The starting design is a 67-residue minibinder set against hydroxymyristoyl-ACP dehydratase from Treponema sp. All structures and binding effects here are computed, not measured.

Target sequence: MYLEKHGIPEEKIINQAENEVLLEVFIPDTCDFFDGHFPEIHLVPAVAQIDMAMHFCKKYFGTECAMVSAKRLKFTSPVKPNSSLHFSLKFNPEKSMVTYKLTSSDGAKGYSNGNFAVNK

Starting design: GIHIDIDLKFDGNRIRAEARVNRLRYLEQAIRLIYDFALKLARGRPIKSQRLTVDGRRAVLEVTLQN

The binder's first strand lies alongside a target strand, with Ile4, Ile6, Leu8 and Phe10 making backbone hydrogen bonds to the target's Phe75, Leu73, Ala70 and Val68, respectively. From the binder's first helix, Leu33 and Phe37 cover a hydrophobic target patch formed by Ala46, Val47, Ile50 and Phe75. This design is our first baseline, and each variant is compared with the best so far.

Q: Is methionine in place of the binder's Ile2 predicted to improve binding, or is it a liability?

A: Neither; it's neutral. This loop residue only grazes the target's Phe75 and Thr76. Methionine also reaches target Ser77, but just as lightly.

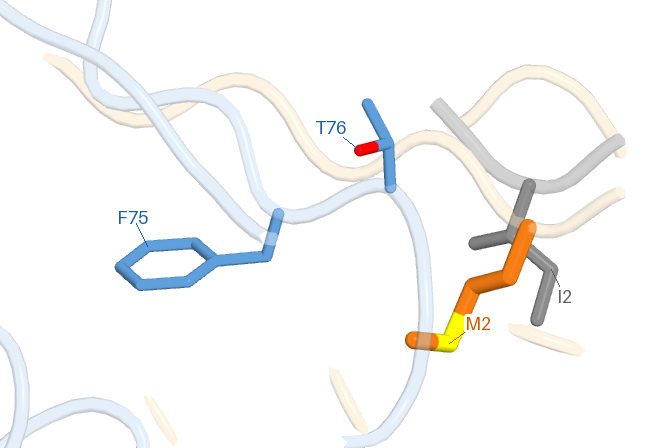
Methionine in place of Ile2 near target Phe75 and Thr76, with the old side chain gray, the new one orange and target residues blue. These views use one predicted model apiece and draw its polar contacts as dashes; the discussion ignores those that don't recur across predictions.

Q: Does valine in place of Ile6 reduce the binder's predicted affinity?

A: No, it stays about the same. The shorter side chain loses touch with target Phe75, and binder Lys40 leaves target Val47. The strand's backbone bond and side-chain contact with target Leu73 survive, which may be enough.

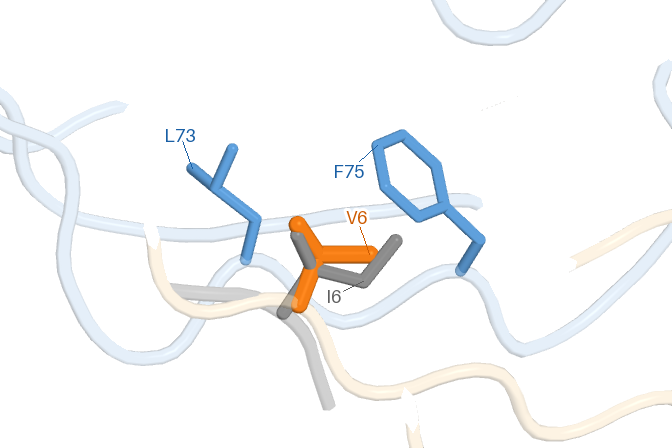
Valine in place of Ile6, with target Leu73 and Phe75.

Q: Is phenylalanine in place of Leu8 predicted to strengthen or weaken binding?

A: Neither; it changes little. This strand position keeps its hold on target Ala70 and Leu73, and the ring adds target Met67 and Ser69, while binder Lys40 loses target Val47. Covering more surface brings no clear reward.

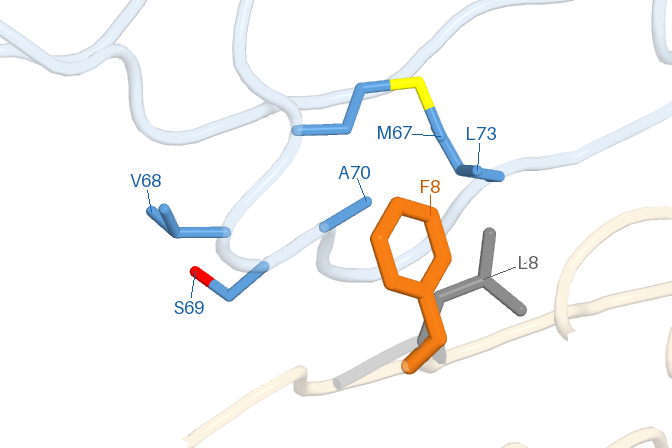
Phenylalanine in place of Leu8, with target Met67, Ser69, Ala70 and Leu73.

Q: Is leucine in place of Ile4 favourable or unfavourable for modelled binding?

A: Neither; it looks neutral. Leucine preserves the strand's backbone bond to target Phe75 and now rests against that residue too. Binder Lys40 again loses contact with target Val47.

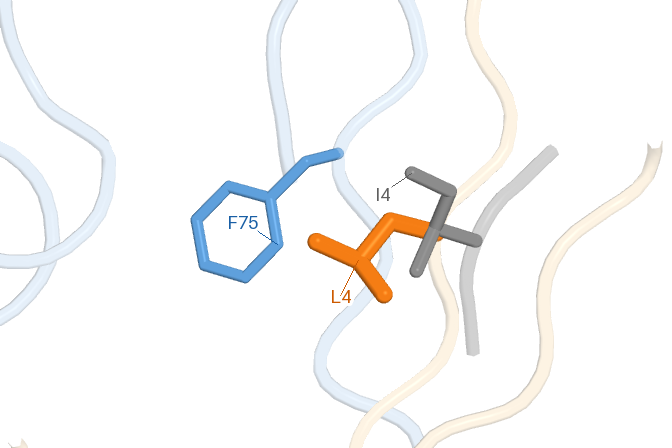
Leucine in place of Ile4, beside target Phe75.

Q: Good or bad for predicted binding: tyrosine in place of Arg43?

A: Neither good nor bad. In this baseline the loop arginine has no steady partner, and tyrosine merely brushes the target's Met1, so little seems at stake.

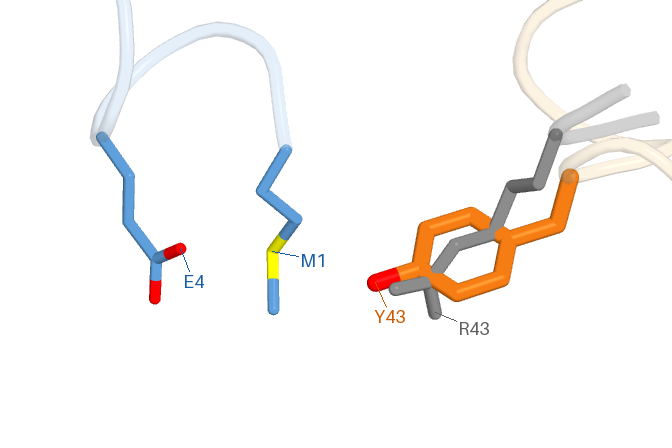
Tyrosine in place of Arg43, with target Met1 and Glu4.

Q: What is the predicted binding consequence of methionine in place of Lys40?

A: Improvement. On the binder's helix, lysine leans on target Val47 and forms a salt bridge with target Asp51. Methionine gives up the bridge and keeps the Val47 contact. A flexible, uncharged chain may suit this hydrophobic spot because it avoids the cost of partly burying a charge. This design becomes the baseline.

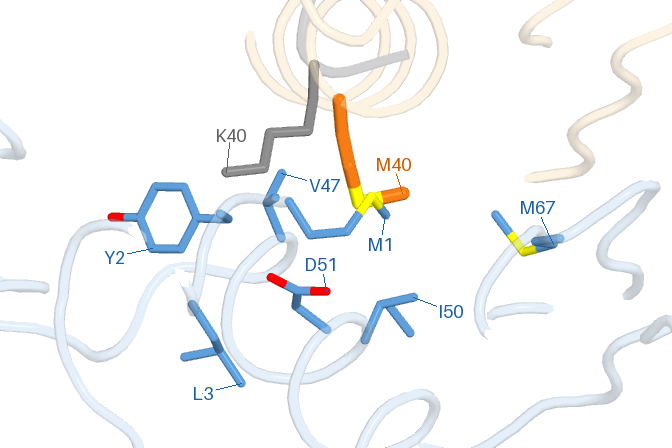
Methionine in place of Lys40, with target Val47, Ile50, Asp51 and Met67.

Q: With Met40 present, is methionine in place of Ile2 expected to improve binding, or is it a liability?

A: Neither; it's neutral again. Both side chains only skim target Phe75 and Thr76 from the binder's loop.

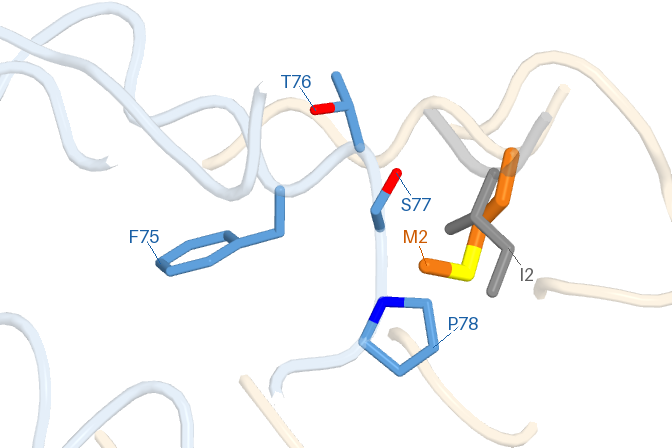
Methionine in place of Ile2, with target Phe75, Thr76, Ser77 and Pro78.

Q: On this baseline, does leucine in place of Ile4 reduce predicted affinity?

A: No, it leaves it much as it is. Either isomer supplies the strand's backbone bond to target Phe75, an interaction that uses no side-chain atoms.

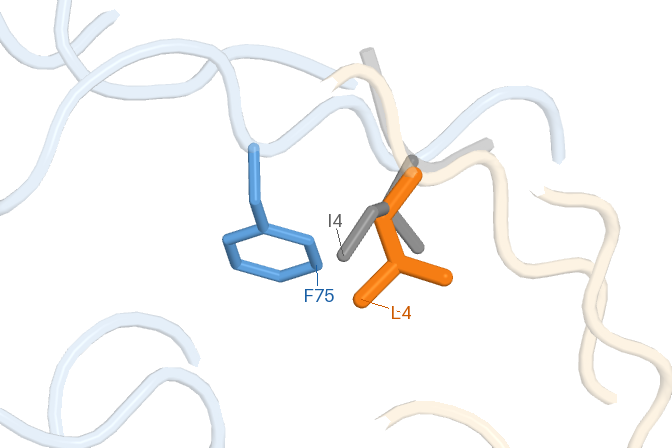
Leucine in place of Ile4, next to target Phe75.

Q: Is tyrosine in place of Asp5 predicted to strengthen or weaken binding?

A: Neither; it stays about level. The ring lies against target Lys74, as the strand's aspartate does. Binder Ile2 gains a backbone hydrogen bond to target Thr76, without evident benefit.

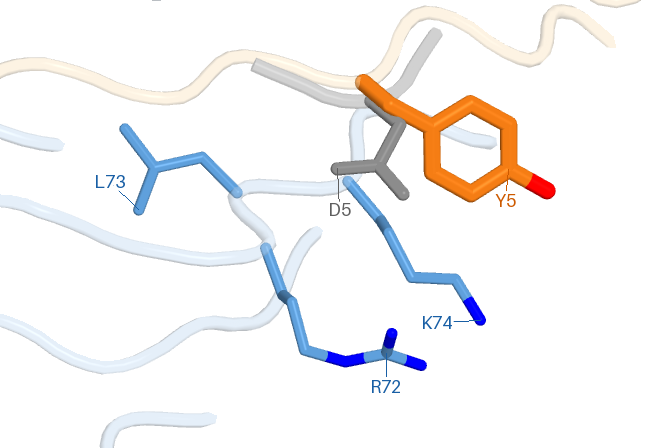
Tyrosine in place of Asp5, with target Arg72, Leu73 and Lys74.

Q: Is asparagine in place of Lys9 favourable or unfavourable for computed binding?

A: Neither; it looks neutral. Both residues make only glancing contact from the strand to target Val68 and Ser69, so the positive charge appears dispensable. Binder Asp36 also loses touch with target Val47.

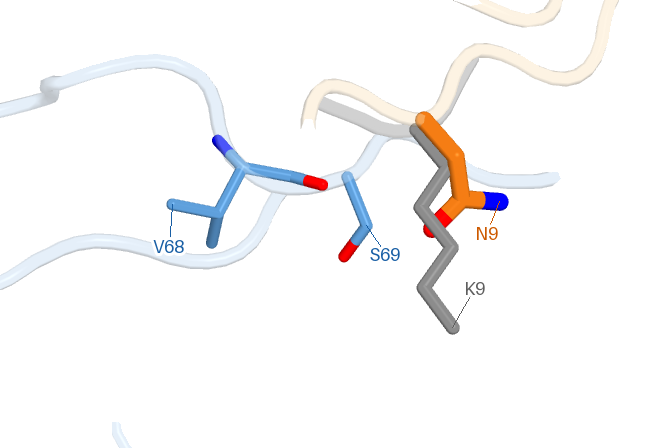
Asparagine in place of Lys9, with target Val68 and Ser69.

Q: Good or bad for predicted binding: proline in place of Phe37?

A: Bad, by a wide margin. Phenylalanine nestles among target Ala46, Val47, Ile50 and Phe75, whereas the proline variant cannot be placed reliably on the target. Proline removes the large ring and lacks the backbone NH that a helix uses for hydrogen bonding, so it may damage both the interface and the fold.

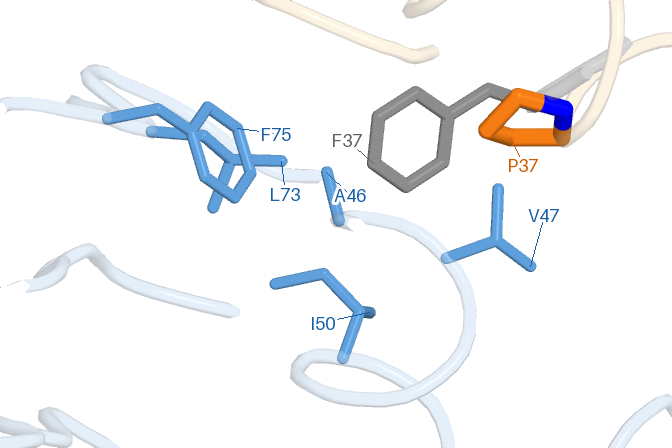
Proline in place of Phe37, overlaid on the earlier design's pose, with target Ala46, Val47, Ile50 and Phe75.

Q: What is the expected binding consequence of phenylalanine in place of Ile2?

A: Negligible. The ring turns the loop's light touch on target Phe75 and Thr76 into firmer contact. Meanwhile, binder Asp36 and Leu41 part from target Val47 and Met67, respectively, perhaps offsetting any gain.

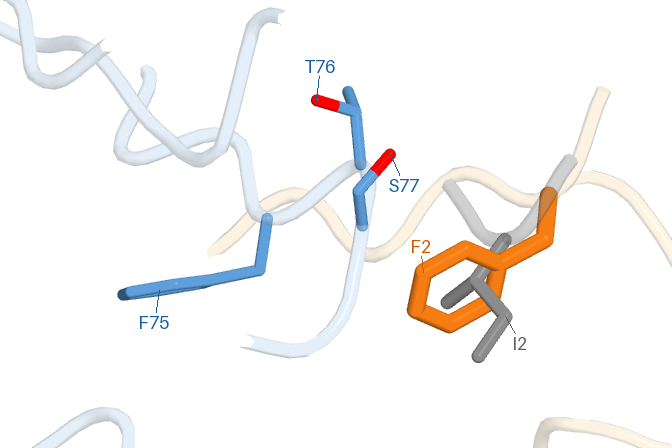
Phenylalanine in place of Ile2, with target Phe75, Thr76 and Ser77.

Q: Is aspartate in place of Leu33 predicted to improve binding, or is it a liability?

A: It improves predicted binding greatly. Both leucine and aspartate at this helix position sit against target Ala46, so the contacts don't explain the gain. Nor is a charged group an obvious partner for alanine's methyl. Asp33 joins Met40 in the baseline.

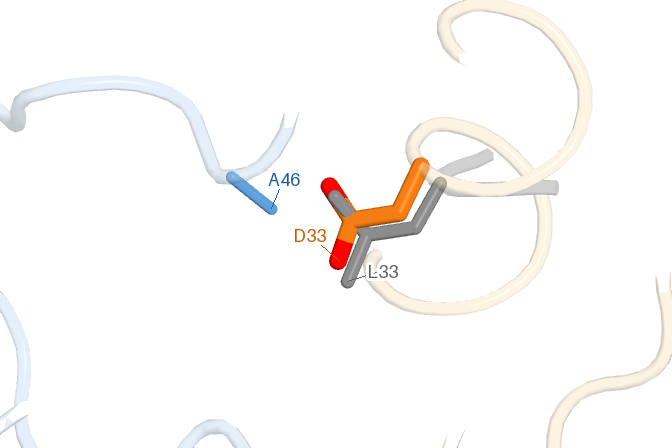
Aspartate in place of Leu33, beside target Ala46.

Q: Does isoleucine in place of Met40 reduce the binder's modelled affinity?

A: Yes, sharply. In this baseline methionine reaches both Val47 and Met54 on the target. Isoleucine retains only Val47, and binder Asp33 loses target Ala46. Hydrophobicity alone seems insufficient: a shorter chain that branches near the backbone probably lacks the reach and may sit less easily in the helix. Met40 stays.

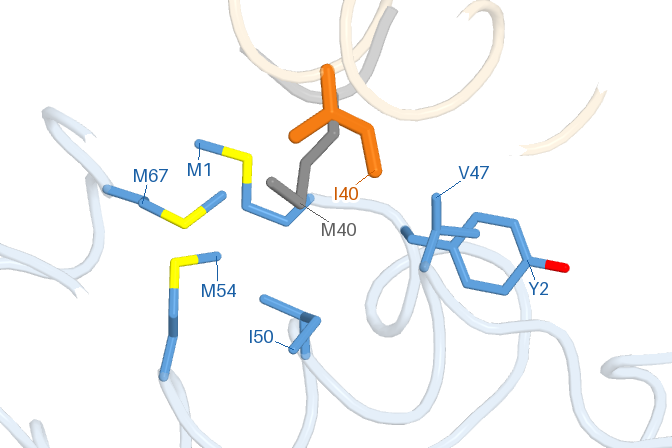
Isoleucine in place of Met40, with target Val47, Ile50, Met54 and Met67.

Q: Is glutamate in place of Asp5 predicted to strengthen or weaken binding?

A: Predicted to strengthen it. Here the strand's aspartate only brushes target Leu73 and Lys74. Glutamate lies along target Arg72 and Lys74 and forms a salt bridge with the arginine, probably because its extra methylene brings the charge within range. Although binder Arg32 loses contact with target Phe38, Glu5 enters the baseline.

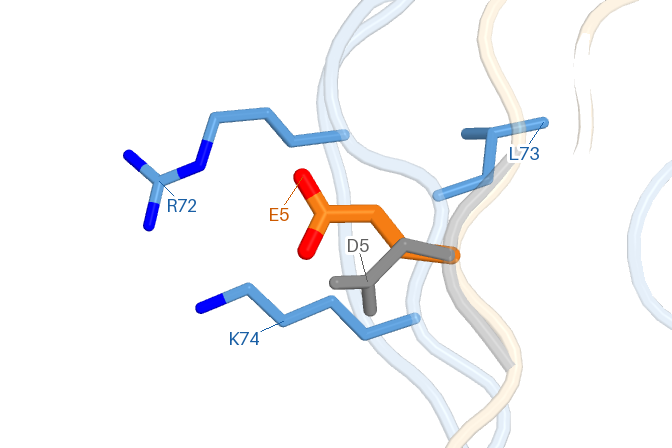
Glutamate in place of Asp5, with target Arg72, Leu73 and Lys74.

Q: Is asparagine in place of Ile2 favourable or unfavourable for predicted binding?

A: Neither; it looks neutral. The loop trades faint contact with target Phe75, Thr76 and Pro78 for a closer fit against Lys74 and Thr76, and binder His3 gains a backbone bond to target Phe75. The position appears to tolerate polar and hydrophobic residues alike, and Ile2 remains.

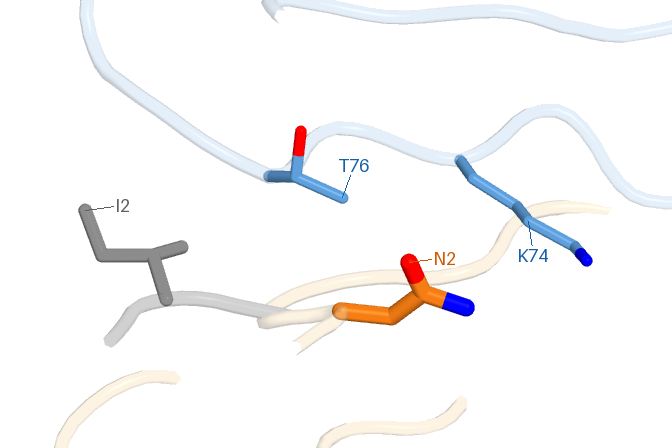
Asparagine in place of Ile2, with the old binder overlaid on the new pose, near target Lys74 and Thr76.

The best design overall carries glutamate in place of Asp5, aspartate in place of Leu33 and methionine in place of Lys40. It is predicted to bind far better than the start, with a confidently modelled interface.

Final design: GIHIEIDLKFDGNRIRAEARVNRLRYLEQAIRDIYDFALMLARGRPIKSQRLTVDGRRAVLEVTLQN

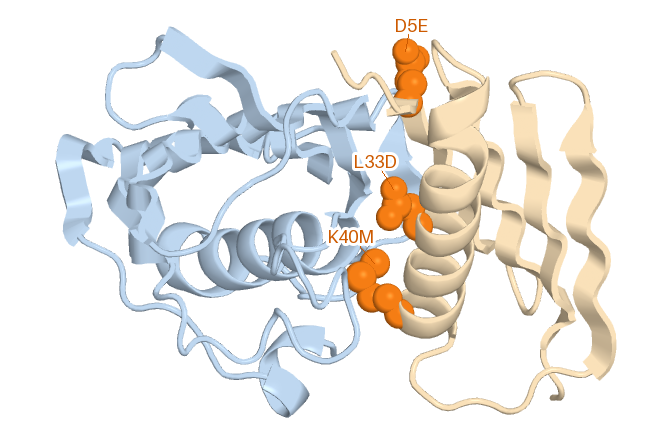
The whole final complex, with the target pale blue, the binder pale orange and side chains that differ from the start as orange spheres.

For this target, the predictions favour a paired strand backed by a helix. Binder positions 4, 6, 8 and 10 carry the backbone pairing and hold hydrophobic side chains, with some freedom of shape or size at 4, 6 and 8. Binder Asp7 hydrogen-bonds to the backbone of target Arg72, and position 5 does best with glutamate, an acid long enough to pair with that arginine's charge.

On the helix, the predictions favour phenylalanine at 37 to cover the hydrophobic patch, a long, flexible methionine at 40 to reach target Val47 and Met54, and aspartate over leucine at 33, for reasons that remain unclear. Extra bulk at 2, 8 or 43 offers little. The replacements to avoid are proline at 37 and isoleucine at 40.